Biochemist: The target is a CPBP family intramembrane glutamic endopeptidase from Staphylococcus aureus.

Target sequence: PPTLNEILIDEESEDAPYHIALLSTAIIPPITEEIICRGLIIRILFRNHLFLGFIVSSVFFALIHESDTLIGYLPYFYSGLIFGYTYLKTKRLEVPILIHFINNLLAI

Starting minibinder: DDYDDDAFDDLFGDFYGDGPLSPEQEPVIQRSLALVQGFNNDFAEYETAVNNGQSPASVLASMAPQIQAHFDMAGDIIADLNDDDLFDDDDD

In silico complex, binder last:
């Protein structure tokens, strides 16, 4: 259990919006989104059509984000292409996860 | 909406690839979907506890075993997804 000193130290550093944003934007989504978009879509579902999967996963990645305009989807689509390319080039899902994590961390 | 039905079929007509998923591929999909739900549940539990006034550090400490289990599961799924054996099936 936390001591009184630990509670007092945490008082000034407590920022619910940032640590919520860290988990909900920077930590969890890169893991789950890359597992789905690169692992499931490219690697398993389009396993015999990797270029098609590369495109489809990038479109899907863009569409799961919200935008009021079609042009607003382009940054997500472009990021999806980058993440997909790094997966296909390295064959390591950890690589797009890390890049995705860093990009999202810098955005919060 | 006849918005290019042939292009849609070309794009998604081979969606299932070489037919049904192999016995090795289906569990990876199921575990991946379960992991996504597991992480989403972890975040919802964390957010609810913090919104009810609990300290983030205390909540994370109490949730540490379940969160660690989900990260271990993610590592296993990632290793499976990186494994060339998933598409080096040479059943002649």
């Amino acid at each position: 259990p936390p001591t009184l000193n630990e509670i007092l130290i945490d008082e000034e550093s407590e920022d619910a919006p940032y640590h919520i944003a860290l988990l909900s934007t920077a930590i969890i989504p890169p893991i789950t989104e890359e597992i789905i978009c690169r692992g499931l879509i490219i690697r398993i579902l389009f396993r015999n059509h990797l270029f098609l999967g590369f495109i489809v996963s990038s479109v899907f990645f863009a569409l799961i984000h919200e935008s009021d305009t079609l042009i607003g989807y382009l940054p997500y689509f472009y990021s999806g292409l980058i993440f997909g390319y790094t997966y296909l080039k390295t064959k390591r899902l950890e690589v797009p996860i890390l890049i995705h994590f860093i990009n999202n961390l810098l955005a919060i | 909406d006849d918005y290019d039905d042939d292009a849609f079929d070309d794009l998604f007509g081979d969606f299932y690839g070489d037919g049904p998923l192999s016995p090795e591929q289906e569990p990876v999909i199921q575990r991946s979907l379960a992991l996504v739900q597991g992480f989403n549940n972890d975040f919802a539990e964390y957010e609810t506890a913090v919104n009810n006034g609990q300290s983030p550090a205390s909540v994370l400490a109490s949730m540490a075993p379940q969160i660690q289990a989900h990260f271990d599961m993610a590592g296993d799924i990632i290793a499976d997804l990186n494994d060339d054996d998933l598409f080096d099936d040479d059943d002649d």

Structural biologist: All structures and outcomes here are computed predictions, not measurements.

Biochemist: Would E26K with F87Y make the binder better?

Structural biologist: Probably not; it looks worse. Binder position 26 makes no steady contact either way. In a loop, the new tyrosine keeps phenylalanine's contact with target R43 and adds K91, but hydrogen bonds to target H19 and Y87 disappear elsewhere. Neither mutation can be blamed alone.

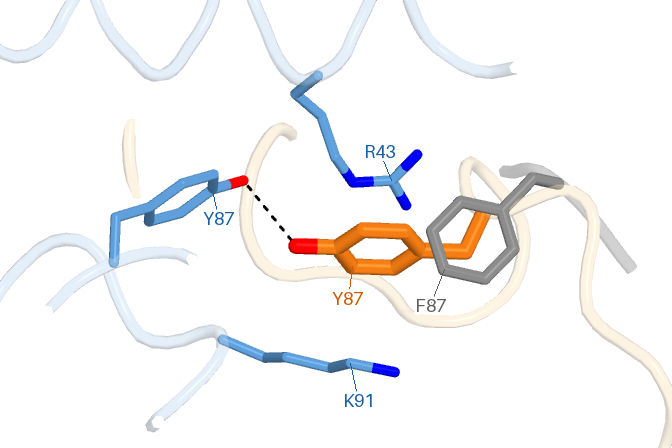
F87Y beside target R43, Y87 and K91, with the old side chain gray, the new one orange and target residues blue. Dashes in these pictures mark polar contacts in a single prediction; a bond that most other predictions lack is treated as absent in the text.

Biochemist: Should I worry that S32G, L81A and F87Y might wreck binding?

Structural biologist: Yes, predicted binding is far worse, and the pose shifts. Binder L81, in helix 3, rests against target G39, I44 and L93, whereas alanine only grazes that area. Glycine in helix 2 loses serine's contact with target L40. Shrinking both side chains may leave this greasy patch poorly covered.

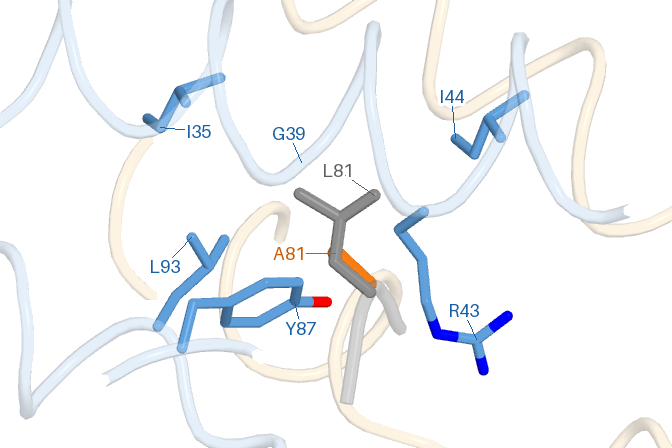
L81A with target G39, R43, I44 and L93.

Biochemist: Does the Q30H variant outperform the baseline?

Structural biologist: Yes, it is predicted to, and it becomes the baseline. Neither residue at this helix 2 position steadily touches the target, and contacts with target R47 and N48 are lost elsewhere, so the contacts don't explain the gain.

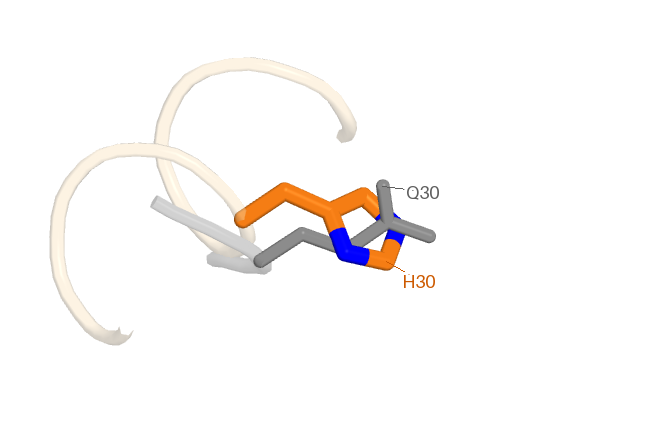
Q30H, with no target residue close enough to draw.

Biochemist: Do F39R, I77H and L81I make the binder stickier?

Structural biologist: No, it is predicted to be far less sticky, and it cannot be placed reliably on the target. In the baseline, binder F39 meets target T32, binder I77 meets target I35, and binder L81 covers its usual patch. Charged or polar groups may suit this largely nonpolar surface poorly, but the mutations' effects can't be separated.

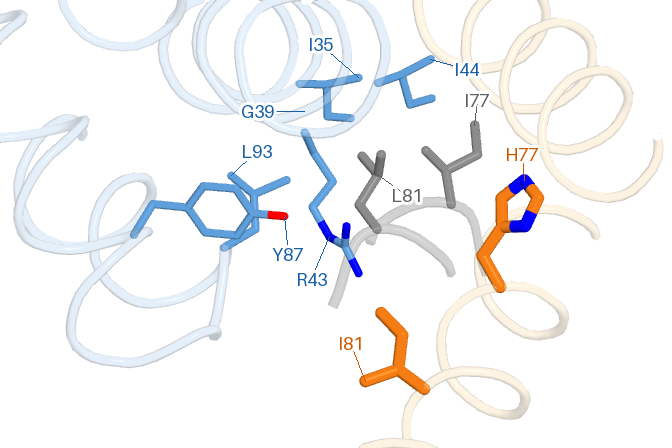
L81I and I77H laid onto the earlier pose, with target I35, G39, I44 and L93.

Biochemist: How does S32M affect affinity?

Structural biologist: Predicted affinity decreases. Serine touches target L40, while methionine also reaches I35, G39 and I44. However, binder V28 loses target I44, and binder I77 and I78 lose target I35. The longer side chain may crowd out its neighbors.

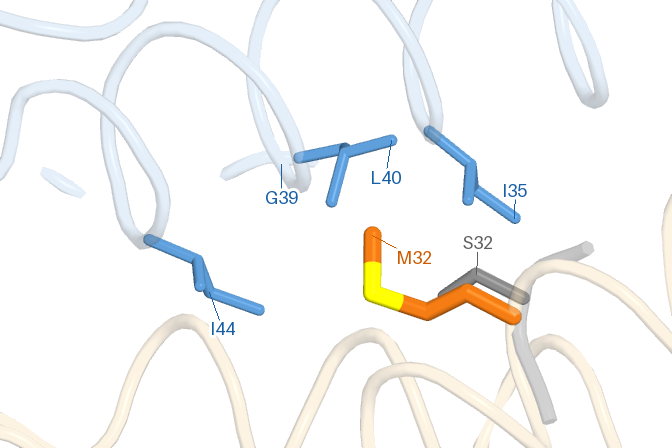
S32M with target I35, G39, L40 and I44.

Biochemist: Is the F12L variant likely to gain or lose affinity?

Structural biologist: It is expected to lose affinity. Binder F12, in helix 1, lies against target L88, whereas leucine finds no lasting contact. Both are hydrophobic, so the ring's reach probably matters.

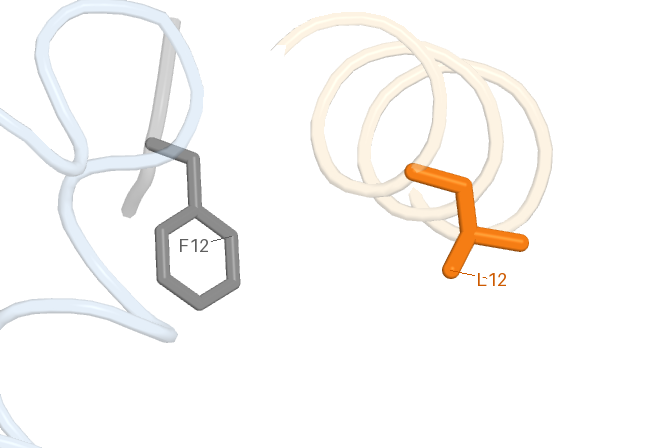
F12L, with the old binder laid onto the new pose and no target residue close enough to draw.

Biochemist: Would L21R improve the binder?

Structural biologist: Probably not; it looks worse. This loop leucine leans on target R47, and the new arginine has no steady partner. Repulsion between the positive charges is a plausible reason.

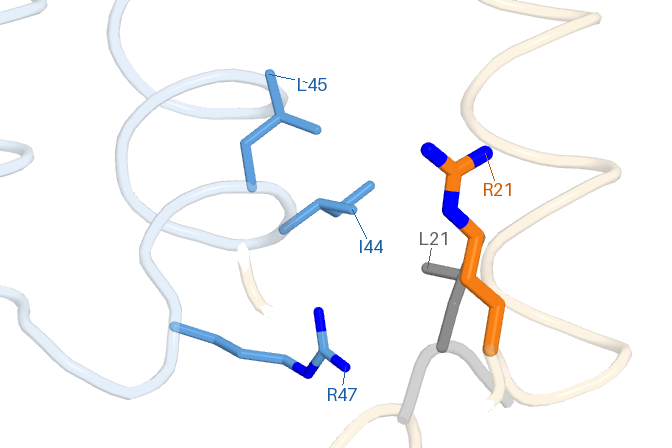
L21R with target I44, L45 and R47.

Biochemist: I'm worried F43R with L81N might hurt binding. Should I be?

Structural biologist: Yes, binding is predicted to worsen. Binder F43, in helix 2, covers target I20, L23 and S24, and arginine gives that up. Asparagine at binder position 81 keeps only target L93, and the pose shifts. Both mutations put polar groups at mostly hydrophobic sites, which probably costs packing.

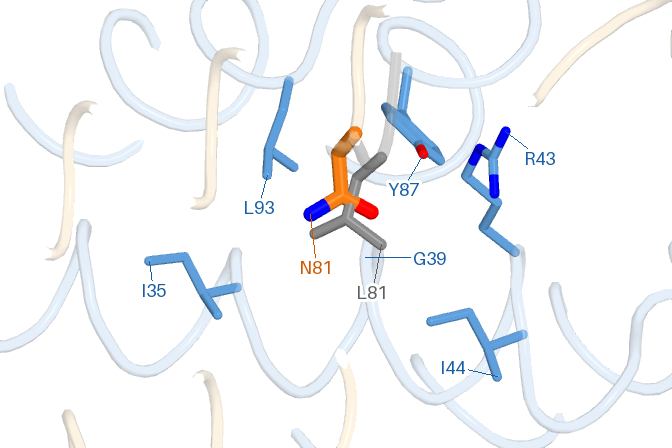
L81N with target G39, R43, I44 and L93.

Biochemist: Does the variant with Q25K and E47N outperform the baseline?

Structural biologist: Yes, in the predictions, and both are carried forward. These helix 2 positions go from brushing the target to making no steady contact. Elsewhere, binder L21, I29 and F71 gain target I44, L40 and L23 respectively, while other contacts go, including a hydrogen bond to target H19. Any benefit seems indirect.

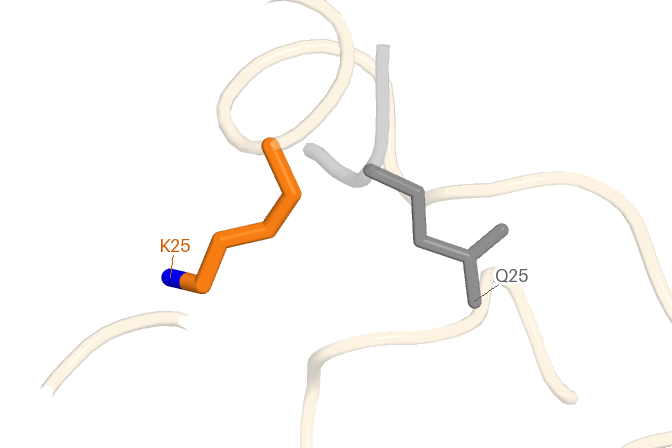
Q25K, with the old binder laid onto the new pose and no target residue close enough to draw.

Biochemist: Does P20Y make the binder stickier?

Structural biologist: No, it is modelled as less sticky. The loop proline skims target R47, and tyrosine only skims I44, L45 and R47. The pose shifts, with binder F12 losing target L88 and binder F15 losing target R43. Proline's rigidity may help position helix 1.

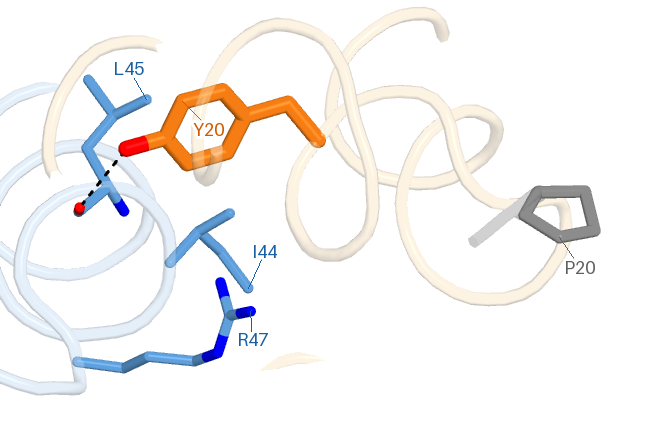
P20Y with target I44, L45 and R47, the old binder laid onto the new pose.

Biochemist: What is the effect of G17P on affinity?

Structural biologist: Computed affinity falls. This loop glycine shares a backbone hydrogen bond with target R47. With proline it vanishes, along with some contacts to target R43 and N48. Proline lacks an amide hydrogen and restricts the backbone, and either could be responsible.

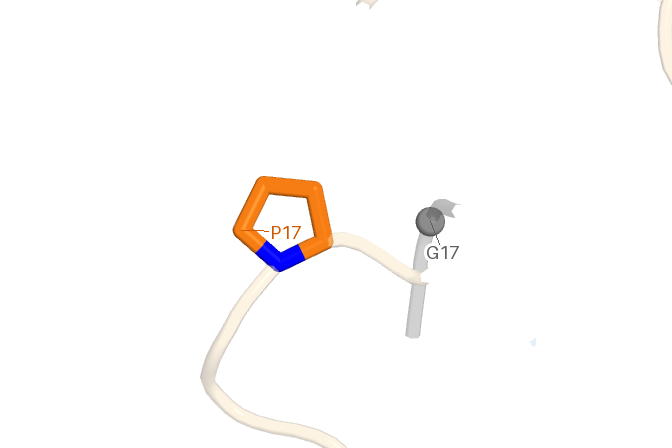
G17P, with the old binder laid onto the new pose and no target residue close enough to draw.

Biochemist: Is F15L likely to gain or lose affinity?

Structural biologist: Likely neither; predicted affinity holds. Leucine at this helix 1 position keeps the backbone hydrogen bond to target R43 and packing against R43, L88 and K91, though it drops L50 and Y87. A smaller hydrophobic side chain seems sufficient, but the baseline retains F15.

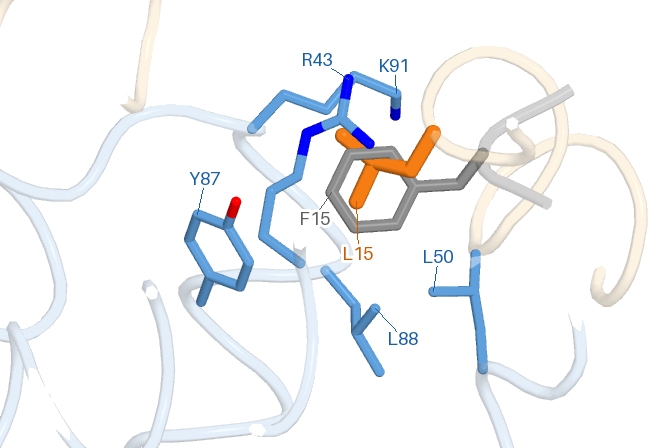
F15L with target R43, L50, Y87, L88 and K91.

Biochemist: Would F15L together with F87Y make the binder better?

Structural biologist: Probably not; it looks worse. Leucine keeps the packing partners of binder F15 but loses the hydrogen bond to target R43. Tyrosine bonds to the backbone of target R43, yet gives up packing against R43 and I44. Since F15L alone looks neutral, this points to F87Y, at least in this pairing.

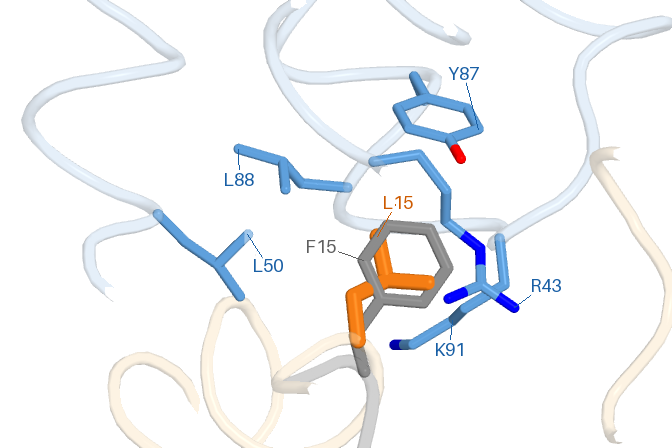
F15L among target R43, L50, Y87, L88 and K91.

Biochemist: Should I worry about binding with L11Y, L33V and F39P?

Structural biologist: Yes, it is predicted to weaken. Tyrosine adds a hydrogen bond to target K89, and binder position 33 stays marginal. Proline keeps target I28 but loses T32, which also slips away from binder V36. Proline may distort helix 2, though its effect isn't isolated.

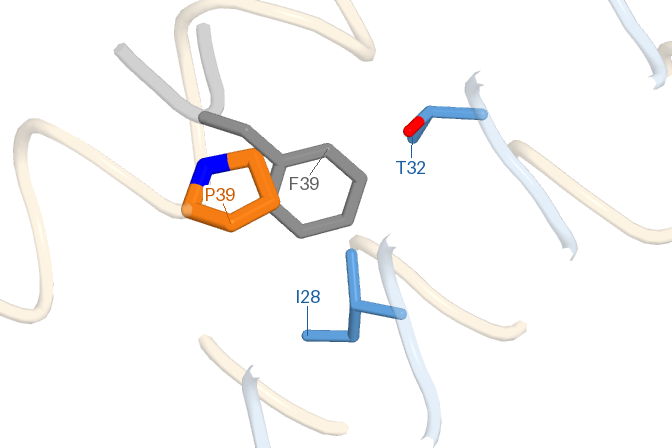
F39P with target I28 and T32.

Biochemist: Does the variant with L11I, A57N and D92N outperform the baseline?

Structural biologist: Yes, it is predicted to, and all three are kept. Binder positions 11 and 57, like 92, start without steady contacts, and only 57 gains any. There, in helix 3, asparagine hydrogen-bonds to target E14 and the backbone of D15 and A16, while binder S55 and P56 also engage target E14. An amide can both donate and accept hydrogen bonds, which may suit this polar patch, but A57N isn't tested alone.

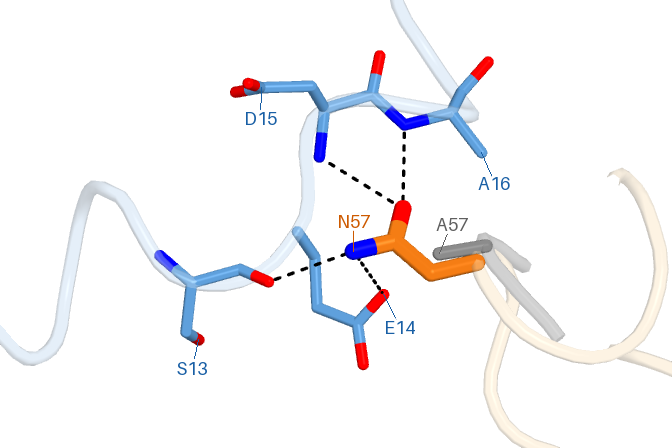
A57N with target S13, E14, D15 and A16.

Biochemist: Do E24A and F87Y make the binder stickier?

Structural biologist: No, the prediction is less sticky. Binder position 24, in helix 2, has no steady contact either way. Tyrosine adds hydrogen bonds to the backbone of target R43 and I44 but loses packing against I44. Those bonds may not repay the cost of stripping water from the hydroxyl, though E24A could also contribute.

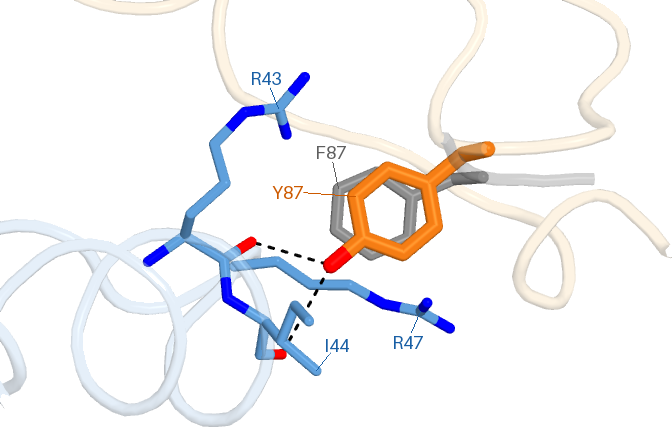
F87Y with target R43, I44 and R47.

Biochemist: Which design comes out best overall?

Structural biologist: The one carrying L11I, Q25K, Q30H, E47N, A57N and D92N. It is predicted to be far better than the start, with a confidently modelled interface.

Its sequence: DDYDDDAFDDIFGDFYGDGPLSPEKEPVIHRSLALVQGFNNDFAEYNTAVNNGQSPNSVLASMAPQIQAHFDMAGDIIADLNDDDLFDDDDN

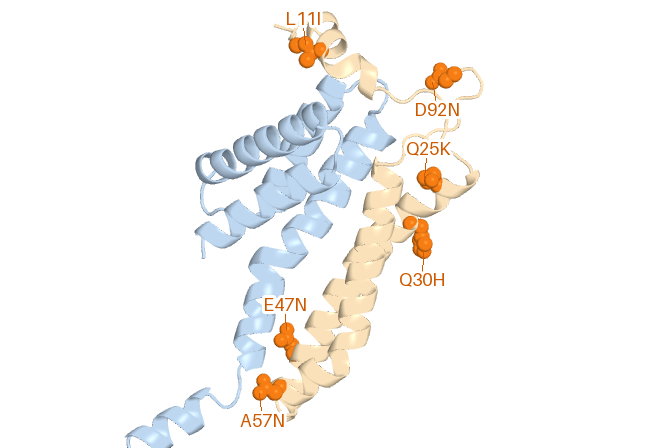
The final complex, with the target pale blue, the binder pale orange and side chains that differ from the start as orange spheres.

Biochemist: What does this target want from a binder?

Structural biologist: The predictions favor hydrophobic side chains along the target's helices. Binder V36, F39, F43 and F71 cover the stretch from target I20 to I36, while binder I29, I77, I78 and L81 cover target I35, L40, I44 and L93. Binder F8, F12 and F15 gather around target L88. Phenylalanine is preferred to leucine at binder position 12, whereas 15 accepts either.

Around that core, they favor a small serine at binder position 32 and a loop that keeps G17, P20 and L21. Polar contacts sit at the edges, with binder N57 meeting target E14, binder N82 meeting target E94, and binder D14 forming a salt bridge with target K91.

They argue against arginine at binder position 21, methionine at 32, proline at 17 and tyrosine at 20. With less certainty, because the mutations come in combinations, they also disfavor replacing binder F39, F43 or L81. Every variant with F87Y fares worse, even where tyrosine adds hydrogen bonds, so the predictions favor new contacts that leave the existing packing intact.